How does a nanobody grip a surface where charged side chains crowd among greasy ones and bare backbone? It has to cover nonpolar atoms without stranding polar groups that give up their water. The target here is a STAS domain-containing protein from Corallococcus. Nothing is measured in the lab: all structures and outcomes come from computational prediction.

Target: MEPSSATVRTLTPTESELAGAGVPLLLADAQRAFSAGVTTLLLDLRRVSRLDARAADTLVRLARRAPGHVRLVLLSPAPSARFILQALRLKEIFEIHEDAAEVLRAAS

Starting nanobody: QVQLVESGGGLVQPGGSLRLSCAASGSGFSILYMGWYRQAPGEQRESVASMRSFGFPYYADSVKGRFTISRDNAKNTVALQMNSLKPEDTAVYYCHAHIGSGGVYRNYWGQGTQVTVSS

A model of the two together, with the target as the first chain:
């Protein structure tokens, strides 16, 4: 059997999808990925310039929908976001990586 | 260094109960999720139950309503209460944890504990 049949779904949320009118769209996309049985949900934050408490709340709401064995990954959060992730203890929920190759290595 | 130490397996009659326990030893790490997998002879290892530090636990369909996972975040322990056991639950049960330390994330596995459900 092969946990090696890993399935990764990548979402690239906008700032509106993290903290504004687009939040329902992001949550719906995440739910579809979970229902499809992905083993990893990757949120590509390389184009997001800031994360605030509203975005952090959205990320927690997203994580509450994930099956308990699905990897949750944040790719390349802005440097200022590192502080808020620590303050809200989101590092206990999400893996944080700077590039996609690290995500694949960590899958095993 | 992280080690997972399991306990609680054994032989039980159908309809009986067992409680498995697992503790993660060490320091300087964050446990993103913990849970239990099982593997019967000739079968693939399968997820039984798992949970994060919050939210709803995951259960395989075959154990829903009979097994309950619980986690003590302060002690880094996870337990699996197995009720109404059936012969098809016979397997080696492995504690699993997905753990981050210093930006590195890894899967850790216990040694496994045998659960046998037999008349």
């Amino acid at each position: 059997m092969e946990p090696s049949s890993a399935t990764v779904r990548t979402l690239t949320p906008t700032e509106s999808e993290l903290a504004g009118a687009g939040v329902p769209l992001l949550l719906a996309d995440a739910q579809r990925a979970f229902s499809a049985g992905v083993t990893t949900l990757l949120l590509d934050l390389r184009r997001v310039s800031r994360l605030d408490a509203r975005a952090a709340d959205t990320l927690v709401r997203l994580a509450r929908r994930a099956p308990g064995h699905v990897r949750l990954v944040l790719l390349s959060p802005a440097p200022s976001a590192r502080f808020i992730l620590q303050a809200l203890r989101l590092k206990e929920i999400f893996e944080i990586h700077e590039d996609a190759a690290e995500v694949l290595r960590a899958a095993s | 260094q992280v080690q997972l130490v399991e306990s609680g397996g054994g032989l039980v009659q159908p309809g009986g109960s067992l409680r498995l326990s697992c503790a993660a030893s060490g320091s300087g790490f964050s446990i993103l999720y913990m849970g239990w997998y099982r593997q019967a002879p000739g079968e693939q290892r399968e997820s039984v139950a798992s949970m994060r530090s919050f939210g709803f636990p995951y259960y395989a369909d075959s154990v829903k309503g009979r097994f309950t996972i619980s986690r003590d975040n302060a002690k880094n322990t996870v337990a699996l209460q197995m009720n109404s056991l059936k012969p098809e639950d016979t397997a080696v049960y492995y504690c699993h944890a997905h753990i981050g330390s210093g930006g590195v994330y890894r899967n850790y596995w216990g040694q496994g504990t045998q659960v046998t459900v037999s008349s």

Numbering is sequential along each chain, with no antibody scheme. Every replacement is in the binder, and each design is compared with the current lead, initially the starting nanobody.

Frankly, is changing glycine 55 to tyrosine and tyrosine 105 to proline bad news for binding?

Result: Yes, predicted binding suffers badly, and no reliable pose emerges. In the lead, Gly55 in CDR2 only grazes target Arg64, while Tyr105 in CDR3 lies against target Glu95 and His97 and hydrogen-bonds to the Ile96 backbone. Proline lacks both the aromatic ring and a backbone NH, though either replacement could be responsible.

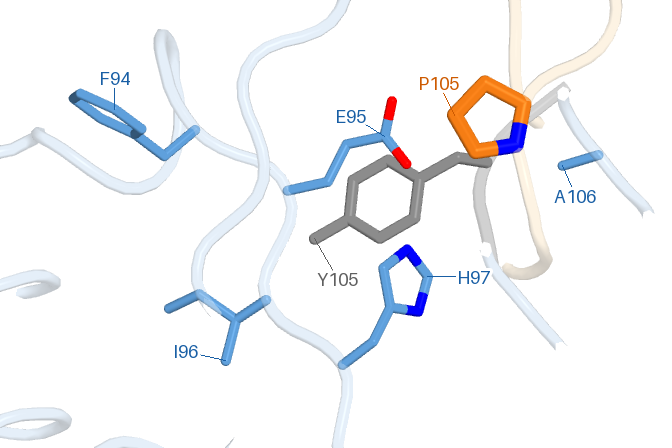
Tyrosine 105 to proline near target Glu95, Ile96 and His97, with the old side chain gray, the new one orange and the target blue. Dashes in these pictures mark polar contacts in a single prediction; the text counts only contacts that most of the models share.

Does changing leucine 32 to phenylalanine and tyrosine 105 to aspartate sacrifice binding strength?

Result: Yes, much predicted strength is lost, along with any dependable pose. Leu32 in CDR1 normally rests on target Ile93, Phe94 and Glu95. Phenylalanine may crowd that spot, and aspartate would bring negative charge near the same glutamate.

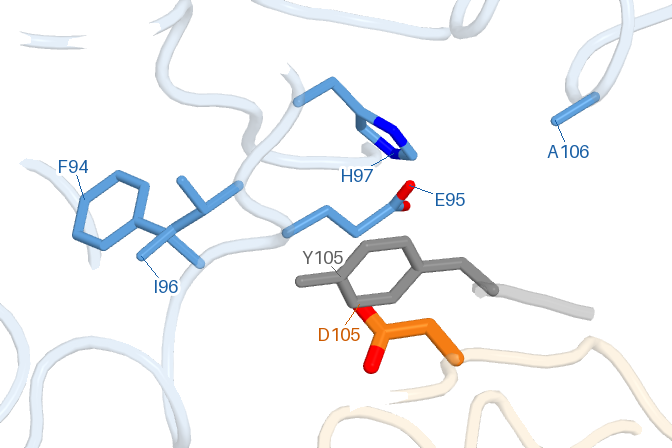
Tyrosine 105 to aspartate near target Glu95 and His97.

Should serine 50 to leucine and tyrosine 105 to tryptophan go into affinity maturation?

Result: No; they seem to undermine predicted binding severely, leaving the pose uncertain. Ser50 in CDR2 hydrogen-bonds to the backbone of target His69, which a leucine side chain cannot do. Tryptophan stays aromatic but may be too bulky for Tyr105's place.

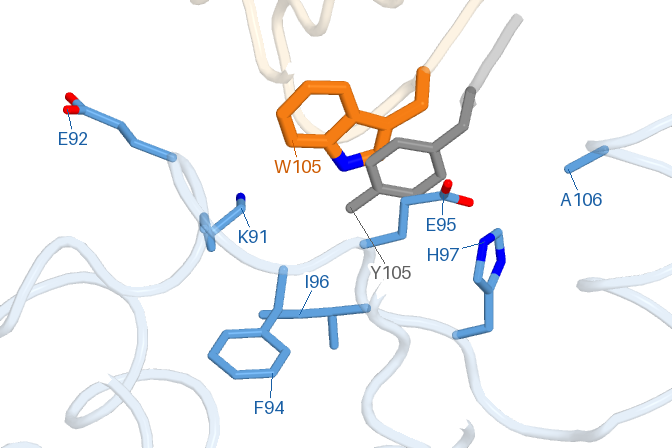
Tyrosine 105 to tryptophan near target Phe94, Glu95, Ile96 and His97.

True or false: with phenylalanine 56 to proline, the binder is predicted to bind less well than the current lead.

Result: False; predicted binding is about the same. Phe56 in CDR2 has no consistent contact here, and proline merely brushes target Arg64, so little is exchanged. Binder Tyr33 loses its contact with target Gly68. The starting nanobody remains the lead.

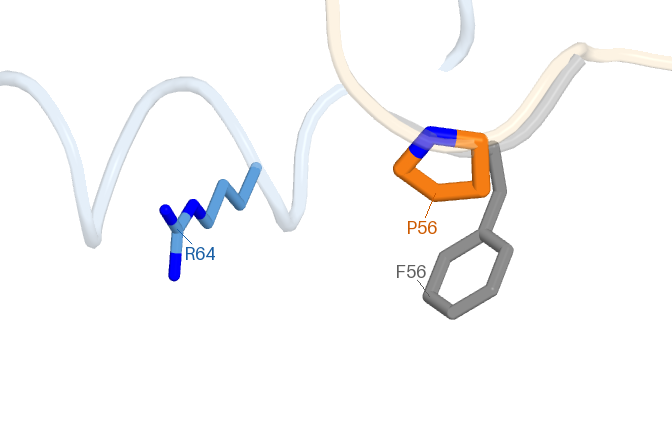
Phenylalanine 56 to proline near target Arg64.

Is changing serine 30 to arginine and histidine 98 to tyrosine bad news?

Result: Yes, modelled binding suffers. Ser30 in CDR1 sits against target Glu92, whereas arginine only skims Lys91. Tyr98 in CDR3 keeps histidine's hydrogen bond to target Glu95, but binder Tyr33 leaves target Gly68 and His69, and binder Asn107 loses its bond to the target Ser108 backbone. These scattered losses may explain the decline.

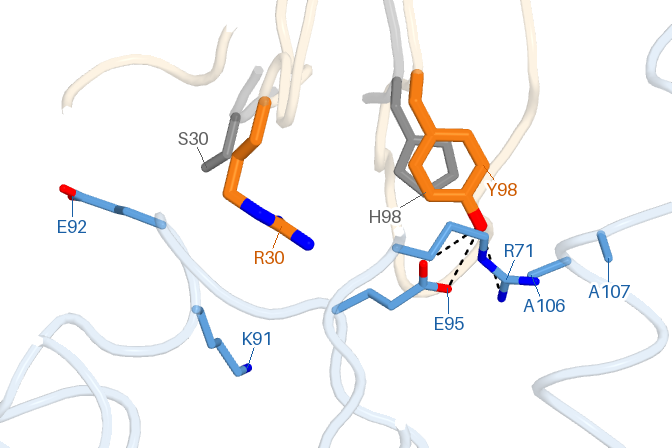
Histidine 98 to tyrosine and serine 30 to arginine, with target Lys91, Glu92 and Glu95.

Does changing tyrosine 33 to phenylalanine and serine 53 to arginine cost binding strength?

Result: No, predicted strength improves, and this becomes the current lead. Phe33 in CDR1 still covers target Gly68 and His69 and adds Arg71. Where Ser53 in CDR2 had no lasting contact, arginine forms a salt bridge with target Glu92. Either gain might offset the hydrogen bonds lost by binder Ser50 and Asn107.

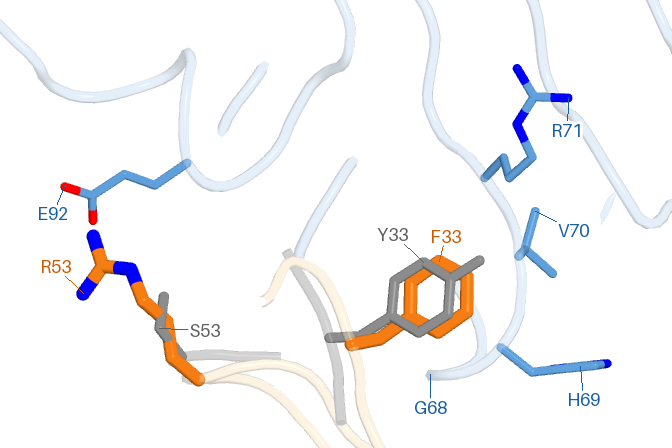
Tyrosine 33 to phenylalanine and serine 53 to arginine, with target Gly68, His69, Arg71 and Glu92.

Do arginine 53 to asparagine and tyrosine 58 to leucine belong in affinity maturation?

Result: No; they appear to weaken predicted binding. Neutral, shorter asparagine gives up the salt bridge and hardly reaches target Glu92. Tyr58 in CDR2 spans the target loop at Pro67, Gly68 and His69, but leucine meets only Pro67. Both losses plausibly matter.

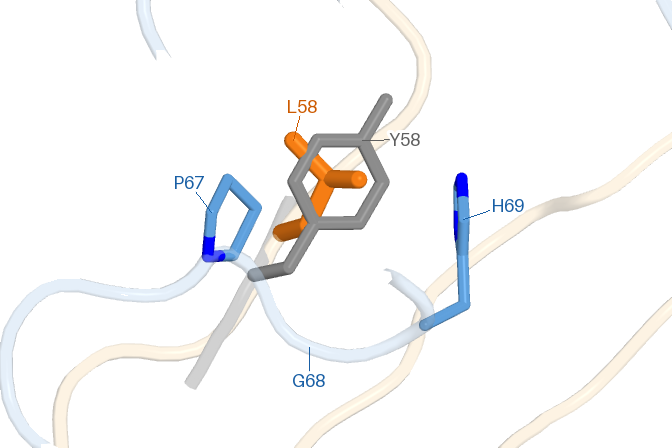
Tyrosine 58 to leucine beside target Pro67, Gly68 and His69.

True or false: with phenylalanine 33 to tyrosine and tyrosine 105 to tryptophan, predicted binding falls short of the lead's.

Result: True, by a wide margin, and no credible pose is found. Tyr33 is compatible with a pose in the starting nanobody, while both designs containing Trp105 lack one. Suspicion therefore falls on tryptophan, whose larger ring may not fit against target Glu95 and His97.

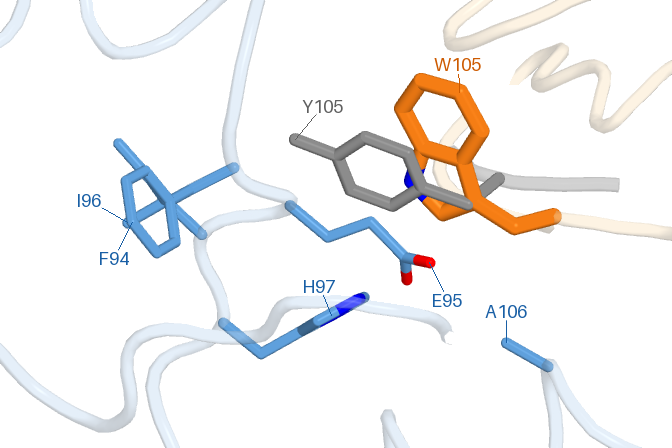
Tyrosine 105 to tryptophan near target Glu95, Ile96 and His97.

Honestly, is phenylalanine 54 to leucine bad news?

Result: No, good news: predicted binding rises, making this the current lead. In CDR2, Leu54 keeps the ring's contacts with target Arg64 and Ile93 and drops Ala63. The contacts alone do not explain the gain; perhaps a smaller nonpolar side chain settles more easily between these helical residues.

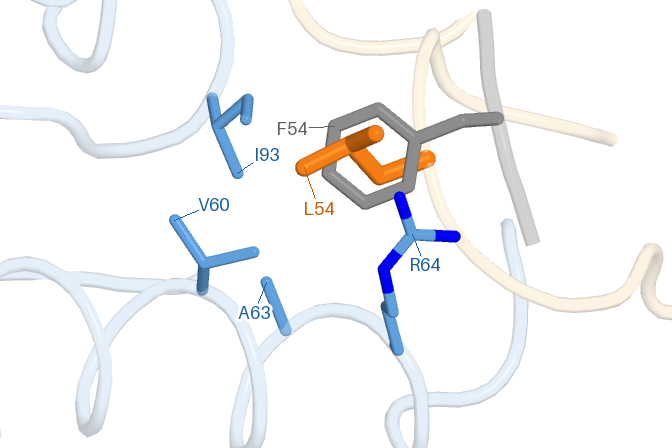
Phenylalanine 54 to leucine among target Val60, Ala63, Arg64 and Ile93.

Is strength sacrificed by changing phenylalanine 33 to valine and glycine 55 to aspartate?

Result: Yes, computed strength drops. Valine scarcely reaches target Gly68 and loses His69 and Arg71, suggesting it is too short. Asp55 makes no stable contact, despite the nearby positive charge of target Arg64. Binder Phe56 picks up target Ala63 and Arg64, apparently without compensating.

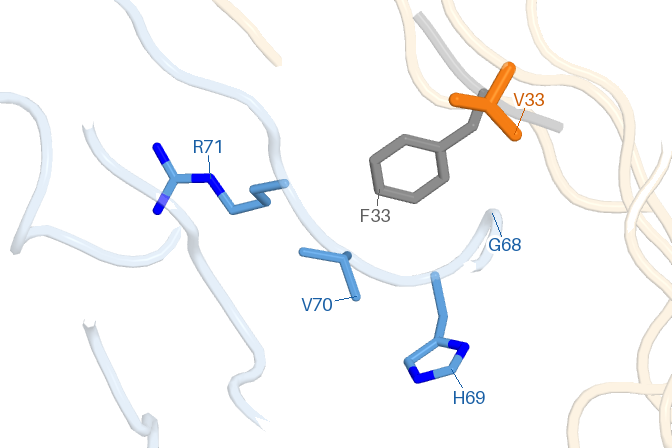
Phenylalanine 33 to valine beside target Gly68, His69 and Arg71.

Should affinity maturation include tyrosine 105 to serine and asparagine 107 to aspartate?

Result: No; predicted binding falls sharply, with no trustworthy pose. Serine keeps a hydroxyl but removes the ring lying on target Glu95 and His97. Aspartate adds charge where binder Asn107 lightly touches the target's final residues, Ala107 and Ser108. Their separate effects are unknown.

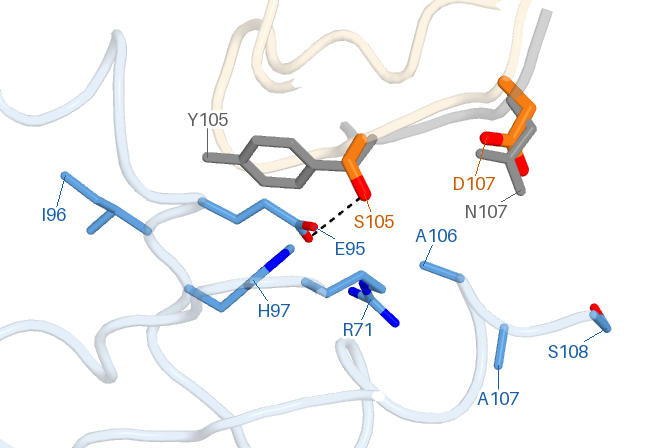
Tyrosine 105 to serine and asparagine 107 to aspartate, with target Glu95, His97, Ala107 and Ser108.

True or false: tyrosine 58 to phenylalanine and asparagine 107 to tyrosine leave predicted binding below the lead's.

Result: True, far below. Phe58 holds target Gly68 and His69 but loses Pro67, while Tyr107 settles against target Ala107. Binder Phe33 also releases target Arg71, and binder Ser50 releases His69. These modest shifts do not fully account for so large a fall.

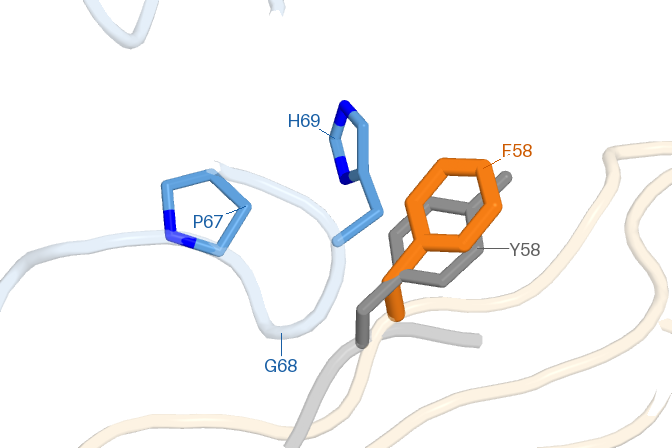
Tyrosine 58 to phenylalanine beside target Pro67, Gly68 and His69.

Plainly, is changing phenylalanine 56 to proline and histidine 98 to arginine bad news?

Result: No, modelled binding rises, and this is the new lead. Arg98 turns the hydrogen bond with target Glu95 into a salt bridge and bonds to the Ala106 backbone, despite lying near positively charged Arg71. Phe56, by now resting on target Arg65, Ala66 and Pro67, gives way to a proline whose backbone hydrogen-bonds to that of Gly68. Binder Asn107 gains bonds to the target's terminal backbone. Proline alone is neutral in an earlier background, which hints at arginine's contribution without proving it.

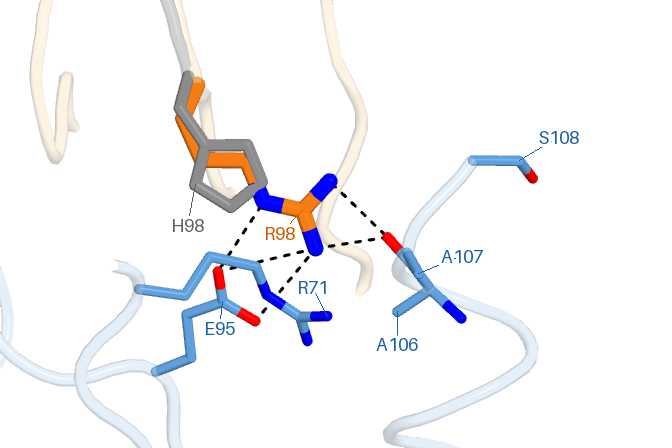
Histidine 98 to arginine among target Arg71, Glu95 and Ala106.

Does changing phenylalanine 33 to tyrosine and proline 56 to tyrosine give up strength?

Result: Yes, a great deal of predicted strength. Tyr33 keeps target Arg71 but loses Gly68 and His69. Tyr56 forfeits the backbone bond to Gly68 and only grazes that loop. Binder Ser50 and Arg52 gain hydrogen bonds, a reminder that added bonds need not improve a design.

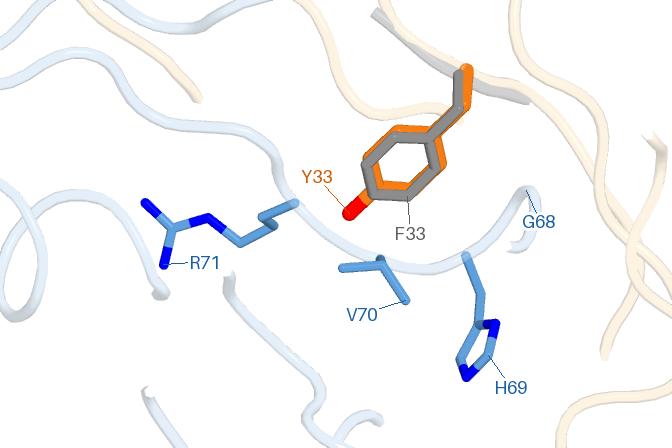
Phenylalanine 33 to tyrosine beside target Gly68, His69 and Arg71.

Should phenylalanine 33 to lysine and tyrosine 105 to histidine enter affinity maturation?

Result: No; they seem to erode predicted binding. Lys33 retains only target His69, and its charge may suit neighboring Arg71 poorly. His105 stays on target Glu95 but loses His97 and the bond to Ile96. A pose survives, perhaps because a compact ring partly imitates tyrosine.

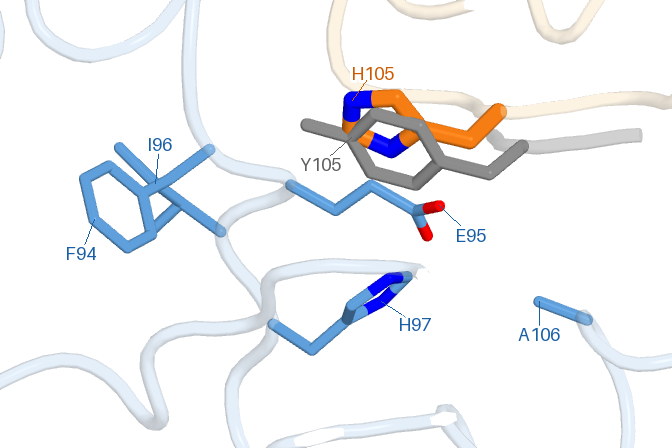
Tyrosine 105 to histidine near target Glu95, Ile96 and His97.

True or false: with serine 30 to threonine and proline 57 to valine, predicted binding trails the lead's.

Result: False; it is predicted to bind better and takes the lead. Ser30 only brushes target Lys91 and Glu92 in the outgoing lead, while threonine, with its extra methyl, rests against Glu92. Val57 in CDR2 loses proline's faint contact with target Gly68, yet binder Arg52 gains a bond to the target Ala66 backbone and binder Pro56 meets Arg65. Valine may let the loop adjust, but the credit cannot be divided.

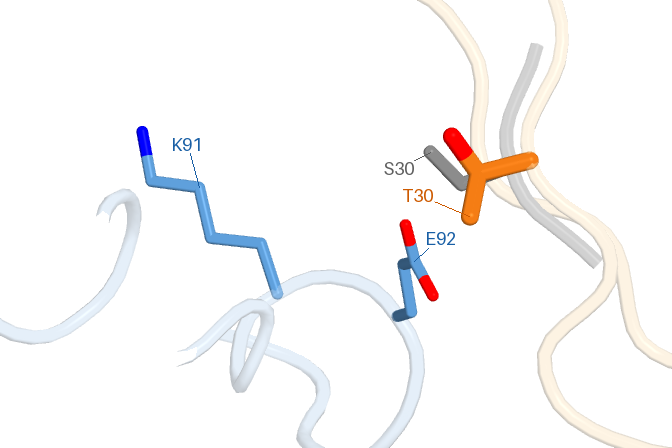
Serine 30 to threonine beside target Lys91 and Glu92.

Which design comes out best? This last lead, carrying Thr30, Phe33, Arg53, Leu54, Pro56, Val57 and Arg98, is predicted to bind far better than the start, with a confidently modelled interface.

Final nanobody: QVQLVESGGGLVQPGGSLRLSCAASGSGFTILFMGWYRQAPGEQRESVASMRRLGPVYYADSVKGRFTISRDNAKNTVALQMNSLKPEDTAVYYCHARIGSGGVYRNYWGQGTQVTVSS

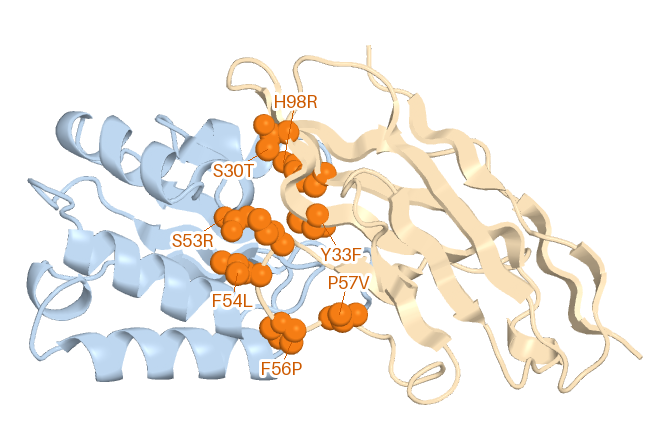
The final complex, with the target pale blue, the binder pale orange and side chains differing from the start as orange spheres.

So what does this target want? The predictions favor binder arginines at 53 and 98, pairing with target Glu92 and Glu95, and leucines at 32 and 54 against target Ile93. Around the target's Pro67 to Arg71 stretch, they favor Phe33 and Tyr58 for packing, with Ser50, Arg52 and Pro56 hydrogen-bonding to backbone. Small polar Thr30 suits target Glu92, and Asn107 suits the target's chain end. Tyr105 appears especially worth keeping, since every design replacing it fares worse, although always with a second replacement.

The predictions discourage shortening or charging binder position 33, removing the charge at 53, trimming Tyr58, and changing the size of the ring at 105. Only leucine 54 is an isolated improvement, so the other favored replacements are best kept with the partners they arrive with.